# Substitutions in a nanobody against malonate decarboxylase subunit delta

The surface covered by the nanobody lay across several strands and an adjoining proline-containing loop of malonate decarboxylase subunit delta from Acidocella. All structures and binding outcomes described here were computed rather than measured.

Target sequence: MEQFQIRIEPARPAPGGRRLASLGVNASGNLELLVERSLPPGEAVFDIATAATGFRDLWEAVISDLCARLPVGGLHFSINDGGARPDVVGLRLMQGAALMEQPA

Starting nanobody: EVQLVESGGGLVQAGGSLRLSCAASGSISSDYSEGWYRQAPGKQRVVVASILLTGRTIYSNSVKGRFTISRDNAKNTVYLQMNSLKPEDTAVYYCWLKNDSDNFYWGQGTQVTVSS

The predicted pose of the binder on its target:
Amino acid sequence: MEQFQIRIEPARPAPGGRRLASLGVNASGNLELLVERSLPPGEAVFDIATAATGFRDLWEAVISDLCARLPVGGLHFSINDGGARPDVVGLRLMQGAALMEQPA
Amino acid sequence: EVQLVESGGGLVQAGGSLRLSCAASGSISSDYSEGWYRQAPGKQRVVVASILLTGRTIYSNSVKGRFTISRDNAKNTVYLQMNSLKPEDTAVYYCWLKNDSDNFYWGQGTQVTVSS
């Protein structure tokens, strides 16, 4: 198990009003995600707990690509990963951000 | 409308401790997040500690293990306990609060100066 934090600043403010969203499950080969609109509007933070060690650079690449495409400022992402592949990680994060775009 | 007032700053020697307070008043929603950021001269504002909507606390890497954020709901006050202070911690410290309508508030700041 490895834990680390990735902070993105500046980040474009995330649209929508939904305060909390969760998806996925913390099980082998899966990813559980909790997103909350808890941070100042110019930054996003990703706290990652993962079963797969040594992949920090890959997480940084996936997250940087996401943040270049989507406005996530103000959001905190709590990630419990059971070893999901990078494309699944990207999809789950995009799904979480999309849920937060819903009205309050 | 929310007003935030910081206090507790001052001059301290390296290795020392300070406790900052931030009293909140006005129309505070039932759900909110809050925290502290700091700004050193000529540098960008950096968030150092947060209490999330879920109640979890997070810290920047530069202060993790040395600073502790806490809240006294009866007094509508958030605190930042700063231990093992370093000259690099010298900055104006601002508290912030984000309510359930995504409105963002911050205070006037309190100066912390850490001498070597």

Residues were numbered sequentially along each chain, not by an antibody convention. At the outset, the nanobody's CDR2 loop lay against target Glu36 and Ser38, CDR1 also reached Ser38, and CDR3 covered Leu39 to Pro41. Each variant was made from, and compared with, the working design, meaning the best so far. All substitutions were in the nanobody.

1. Ser30Asp with Phe104Asp left predicted binding essentially unchanged. Position 30, in CDR1, had no stable contact either way. In CDR3, Phe104 had rested on target Pro40 and Pro41, which the smaller aspartate only grazed. Framework Tyr37 replaced Val47 against target Pro40 and Glu43, hydrogen bonding to the latter and perhaps compensating for the lost ring. The starting design was kept.

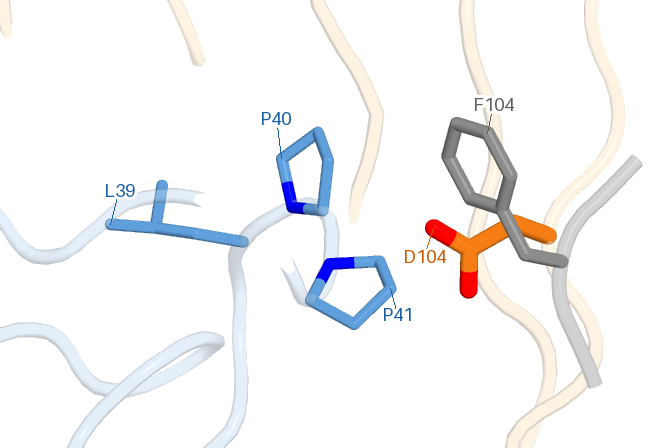
Phe104Asp near target Leu39, Pro40 and Pro41, with the old side chain gray, the new one orange and target residues blue. Throughout, dashed lines are the polar contacts of just the one model drawn; the text counts only contacts that most of the models share.

2. Asp102Pro sharply decreased predicted affinity, and the complex could no longer be modelled reliably. Asp102 had only brushed target Arg37, so direct contact explained little. Proline may have distorted CDR3 by restricting its backbone, or removed a useful negative charge.

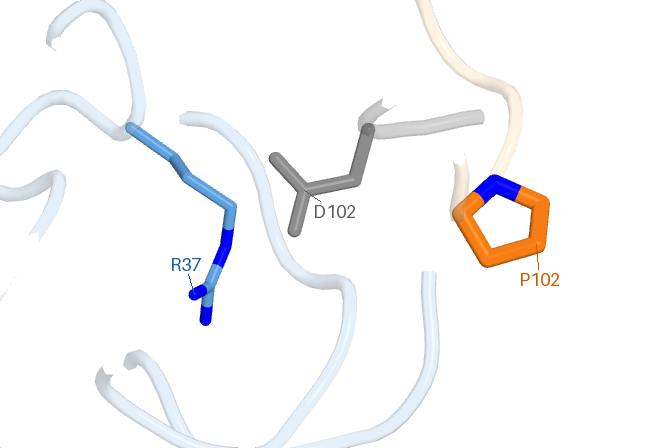
Asp102Pro beside target Arg37.

3. Lys98Leu with Phe104Tyr reduced predicted binding. Lys98, in CDR3, had lain against target Leu39 and hydrogen bonded to its backbone. Leucine, lacking a side-chain donor, touched target Ser38 instead, while nanobody Leu53 lost contact with that serine. Tyr104 preserved the proline contacts, making the changes around position 98 the likelier, though unproven, cause.

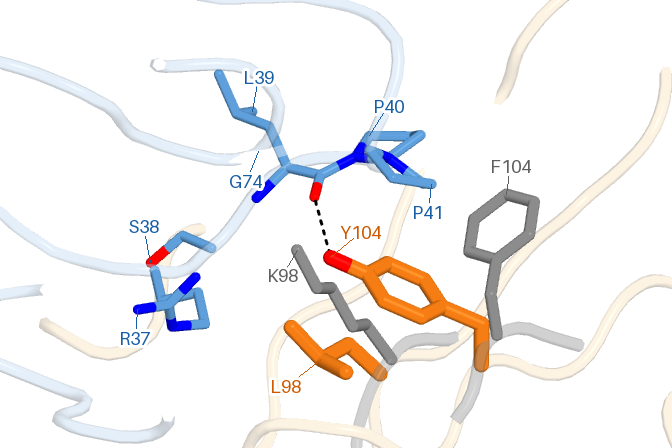
Lys98Leu and Phe104Tyr along target Arg37 to Pro41.

4. Ser33His with Leu53Trp gave much lower predicted affinity. Ser33, in CDR1, had hydrogen bonded to the backbone of target Ser38. Leu53, in CDR2, had fitted against target Arg19 and Ser38, with backbone hydrogen bonds to Glu36 and Ser38. No dependable arrangement emerged, possibly because larger rings crowded this closely fitted site.

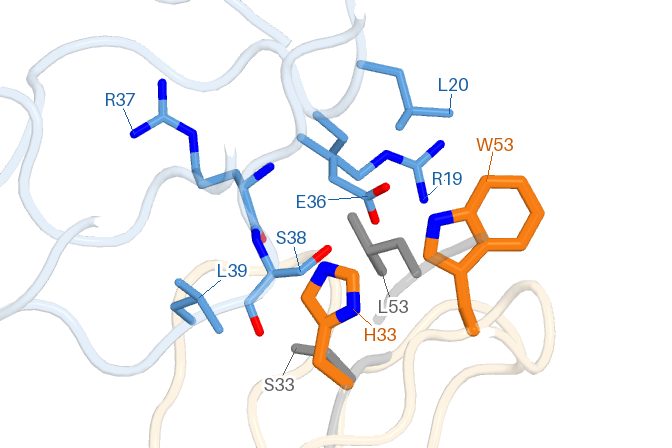
Ser33His and Leu53Trp overlaid on the working design's pose, near target Arg19, Glu36 and Ser38.

5. Leu52His greatly reduced predicted binding, leaving the nanobody's placement uncertain. Leu52, in CDR2, had nestled against target Glu36, Ser38 and His76. Although these residues are polar, a flat, polar imidazole apparently could not replace the branched hydrocarbon among them.

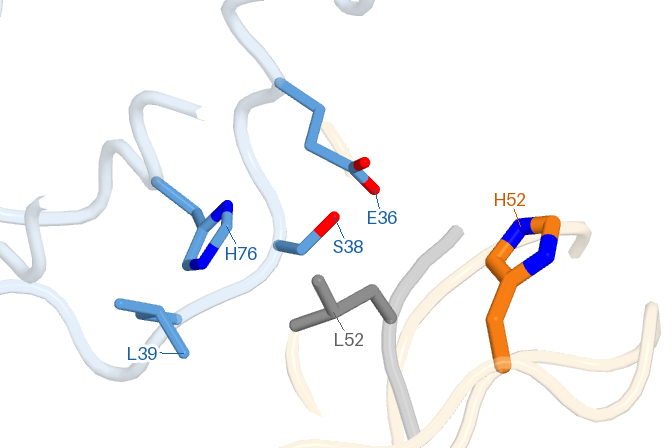
Leu52His overlaid on the working design's pose, near target Glu36, Ser38 and His76.

6. Leu53Ala with Phe104Leu caused a large decrease in predicted affinity and yielded no trustworthy complex. Alanine shortened the side chain that had reached target Arg19 and Ser38, and leucine removed the ring over Pro40 and Pro41. Since variant 1 had tolerated losing that ring, suspicion fell more on Ala53.

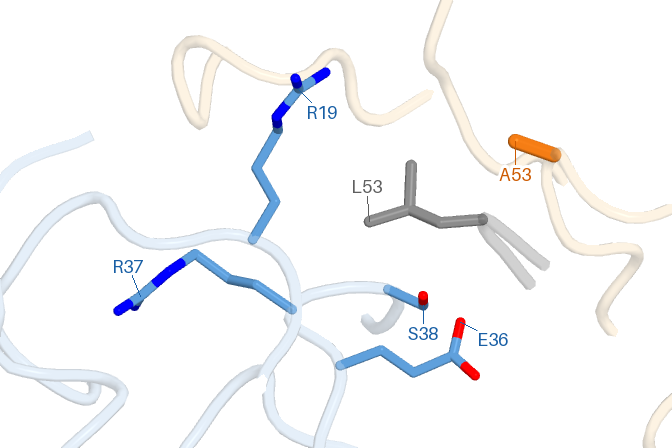
Leu53Ala overlaid on the working design's pose, near target Arg19 and Glu36 to Ser38.

7. Glu34Thr with Phe104Asp increased predicted affinity, and this variant became the working design. Asp104 again only grazed the target prolines, and Tyr37 again took over from Val47, contacting target Pro40 and hydrogen bonding to Glu43. Leu53 lost its packing against target Ser38. Comparison with variant 1 pointed toward Thr34, but neither residue at this CDR1 position steadily touched the target, so contacts did not explain the difference.

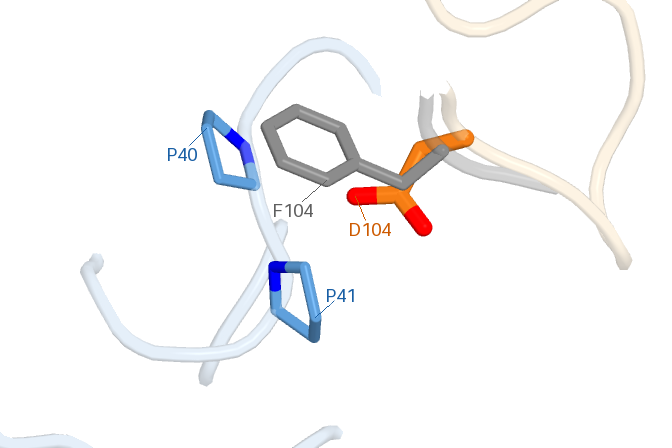
Phe104Asp beside target Pro40 and Pro41.

8. Lys98Trp made predicted affinity far lower, with no reliable binding geometry. In the new working design, Lys98 lay against target Arg37. A rigid indole may have been too bulky for a space that suited the slender, flexible lysine.

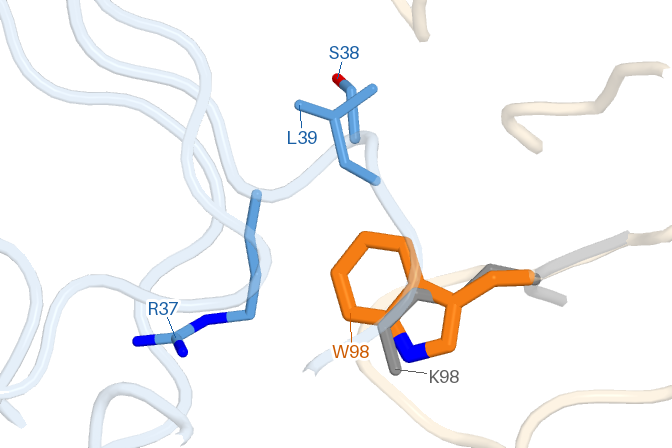
Lys98Trp overlaid on the working design's pose, near target Arg37, Ser38 and Leu39.

9. Leu53Tyr with Arg56His strongly reduced predicted binding, and the interface became uncertain. Arg56, in CDR2, had formed a salt bridge with target Asp47 and a hydrogen bond with Ser78. Histidine, shorter and mostly neutral, was unlikely to preserve both, while tyrosine added bulk near target Arg19. Either could have been responsible.

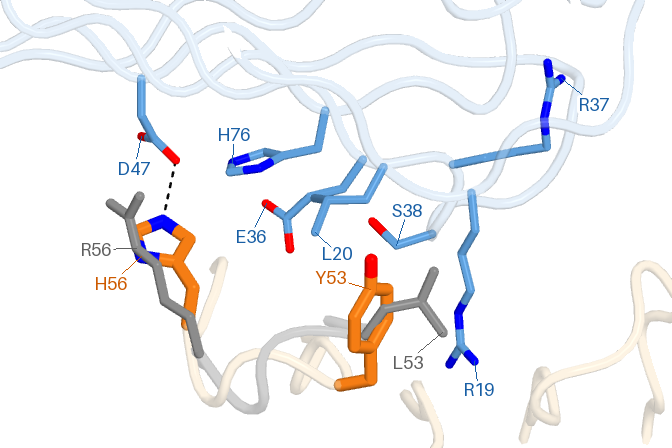
Leu53Tyr and Arg56His near target Arg19, Glu36, Ser38 and Asp47.

10. Ser50Val with Thr54Pro lowered predicted affinity steeply and left no credible docking. Within CDR2, Ser50 had scarcely reached target Leu39, whereas Thr54 had hydrogen bonded to target Glu36 through both backbone and side chain. Proline has neither an amide hydrogen nor a hydroxyl, a plausible cause, although valine was not tested separately.

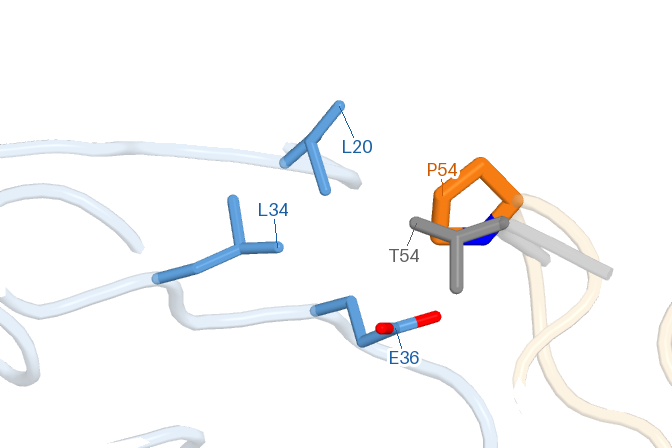
Thr54Pro overlaid on the working design's pose, near target Leu20, Leu34 and Glu36.

11. Leu53Arg with Lys98Thr greatly decreased predicted affinity. Arginine brought positive charge to a position facing target Arg19, and threonine shortened the side chain that had met target Arg37. Repulsion or lost packing could have contributed, but the model was too uncertain to distinguish them.

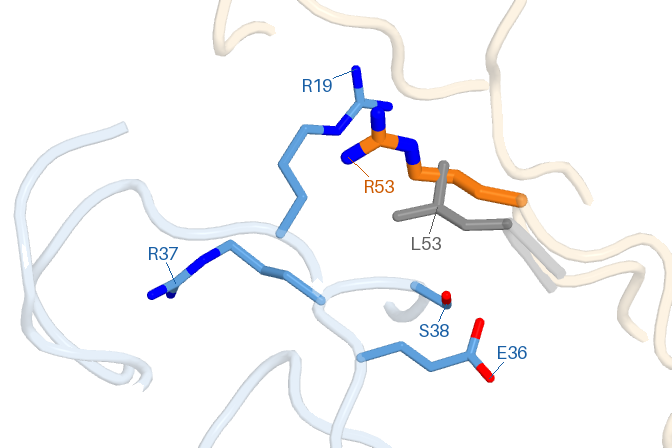
Leu53Arg overlaid on the working design's pose, near target Arg19 and Glu36 to Ser38.

12. Ile58Leu with Trp96Ser severely reduced predicted binding, and no convincing complex formed. Ile58, in CDR2, had only skimmed the target strands around Val45, Asp47 and His76. Trp96, in CDR3, had covered target Ser38, Leu39 and Pro40, so replacing its broad ring with a small polar group was probably the costlier change.

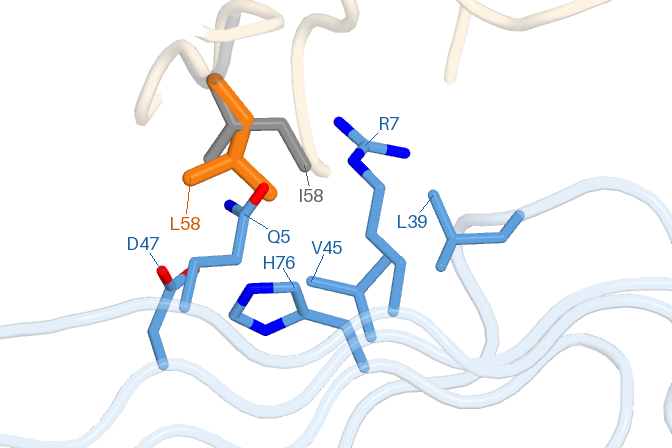
Ile58Leu overlaid on the working design's pose, near target Val45, Asp47 and His76.

13. Ser101Tyr with Asp104Phe gave markedly lower predicted affinity and an unresolved binding mode. Ser101, in CDR3, had sat against target Gly17, perhaps with little room for a ring. Phe104 restored a residue accommodated beside the target prolines in the starting design, which suggested, without establishing, that Tyr101 was the difficulty.

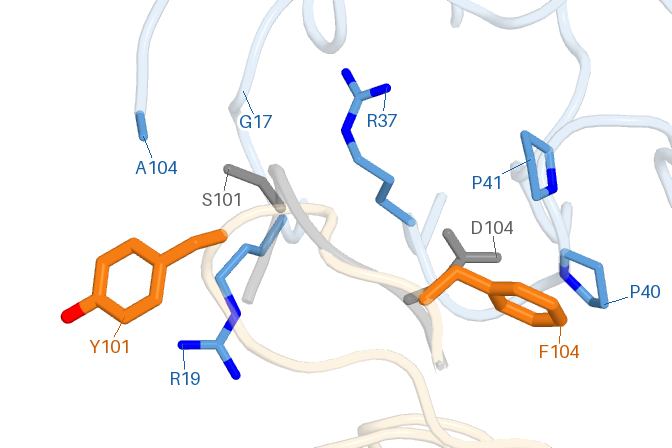
Ser101Tyr and Asp104Phe near target Gly17, Arg19, Pro40 and Pro41.

14. Asn99Asp improved predicted binding and was carried forward. Both residues at this CDR3 position made only marginal contact with target Arg19. Packing of Trp96 on target Ser38 and of Ser101 on target Gly17 was lost, so contacts did not account for the gain. Longer-range attraction between the new carboxylate and the arginine was one possibility.

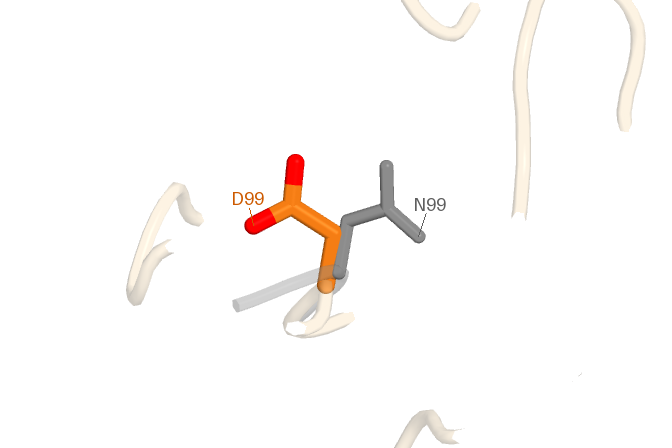
Asn99Asp, with no target residue near enough to be drawn.

15. Ser33Leu with Asp99Glu decreased predicted affinity substantially, leaving the nanobody without a well-defined position. Glutamate kept the charge near target Arg19 but lengthened the side chain. Leucine removed the hydroxyl that had bonded to the backbone of target Ser38. As in variant 4, enlarging Ser33 was a likely but unisolated cause.

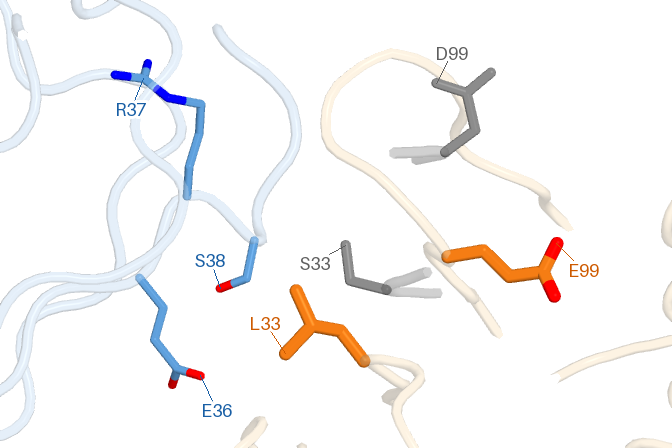
Ser33Leu and Asp99Glu, with target Glu36, Arg37 and Ser38.

16. Ser50Asn with Leu53Ile raised predicted affinity, and both entered the working design. Asn50 settled against target Leu39, which serine had hardly reached. Ile53 kept the Arg19 contact and the backbone hydrogen bonds to target Glu36 and Ser38, and added packing against Leu20 and Ser38. Both modest changes of shape appeared to fill the interface better, though their contributions could not be separated.

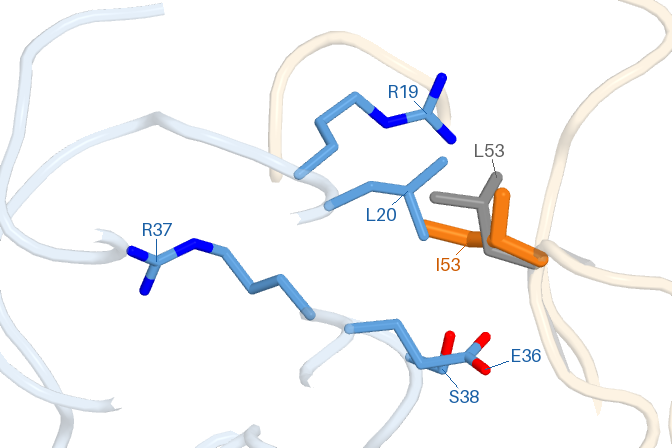
Leu53Ile near target Arg19, Leu20, Glu36 and Ser38.

17. Asp31Gln with Trp96Gln reduced predicted binding drastically, and no interface could be assigned with confidence. Asp31, in CDR1, had held target Arg19 through a salt bridge and a backbone hydrogen bond, while Trp96 had spanned target Ser38 to Pro40. Glutamine offered neither the charge of the first nor the aromatic surface of the second, and either loss may have mattered.

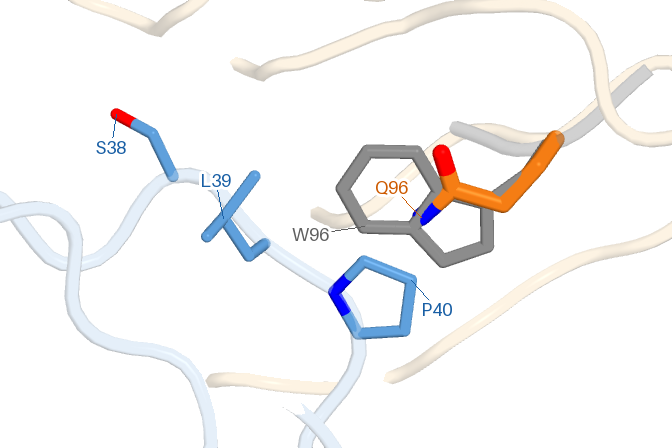
Trp96Gln overlaid on the working design's pose, near target Ser38, Leu39 and Pro40.

The best design was variant 16, carrying Glu34Thr, Ser50Asn, Leu53Ile, Asn99Asp and Phe104Asp. Its predicted affinity was far higher than that of the starting nanobody, and its interface was modelled with confidence.

Final nanobody: EVQLVESGGGLVQAGGSLRLSCAASGSISSDYSTGWYRQAPGKQRVVVANILITGRTIYSNSVKGRFTISRDNAKNTVYLQMNSLKPEDTAVYYCWLKDDSDNDYWGQGTQVTVSS

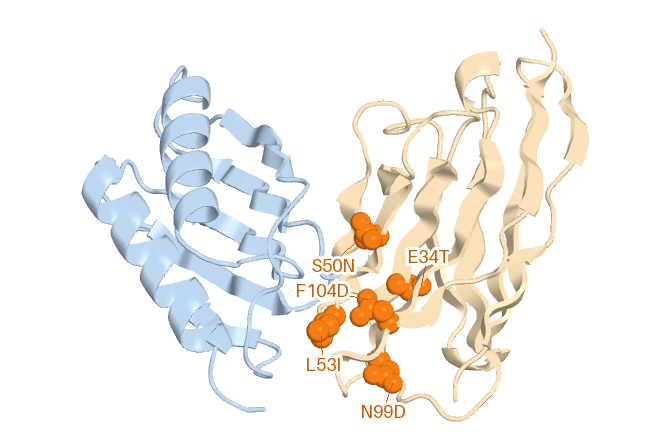
The final complex, with the target pale blue, the nanobody pale orange and side chains differing from the start shown as orange spheres.

For this target, the predictions favored a close fit around Glu36 and Ser38. The nanobody supplied branched aliphatic side chains at 52 and 53, a small hydroxyl at 33, and threonine at 54, with backbone hydrogen bonds from 53 and 54. Target Leu39 and Pro40 were covered by Trp96, supported by Asn50 and by framework Tyr37 and Trp106. Tyr37 also hydrogen bonded to target Glu43, and position 104 did not require a ring. Complementary charges flanked this core: nanobody Asp31 faced target Arg19, nanobody Arg56 faced target Asp47, and aspartate was preferred to asparagine at 99.

The clearest substitutions to avoid, each tested alone, were histidine at 52, tryptophan at 98 and proline at 102. Paired substitutions also argued, less directly, against enlarging Ser33, placing an aromatic, charged or very small residue at 53, introducing proline at 54, shrinking Trp96, or removing the charges at 31 and 56.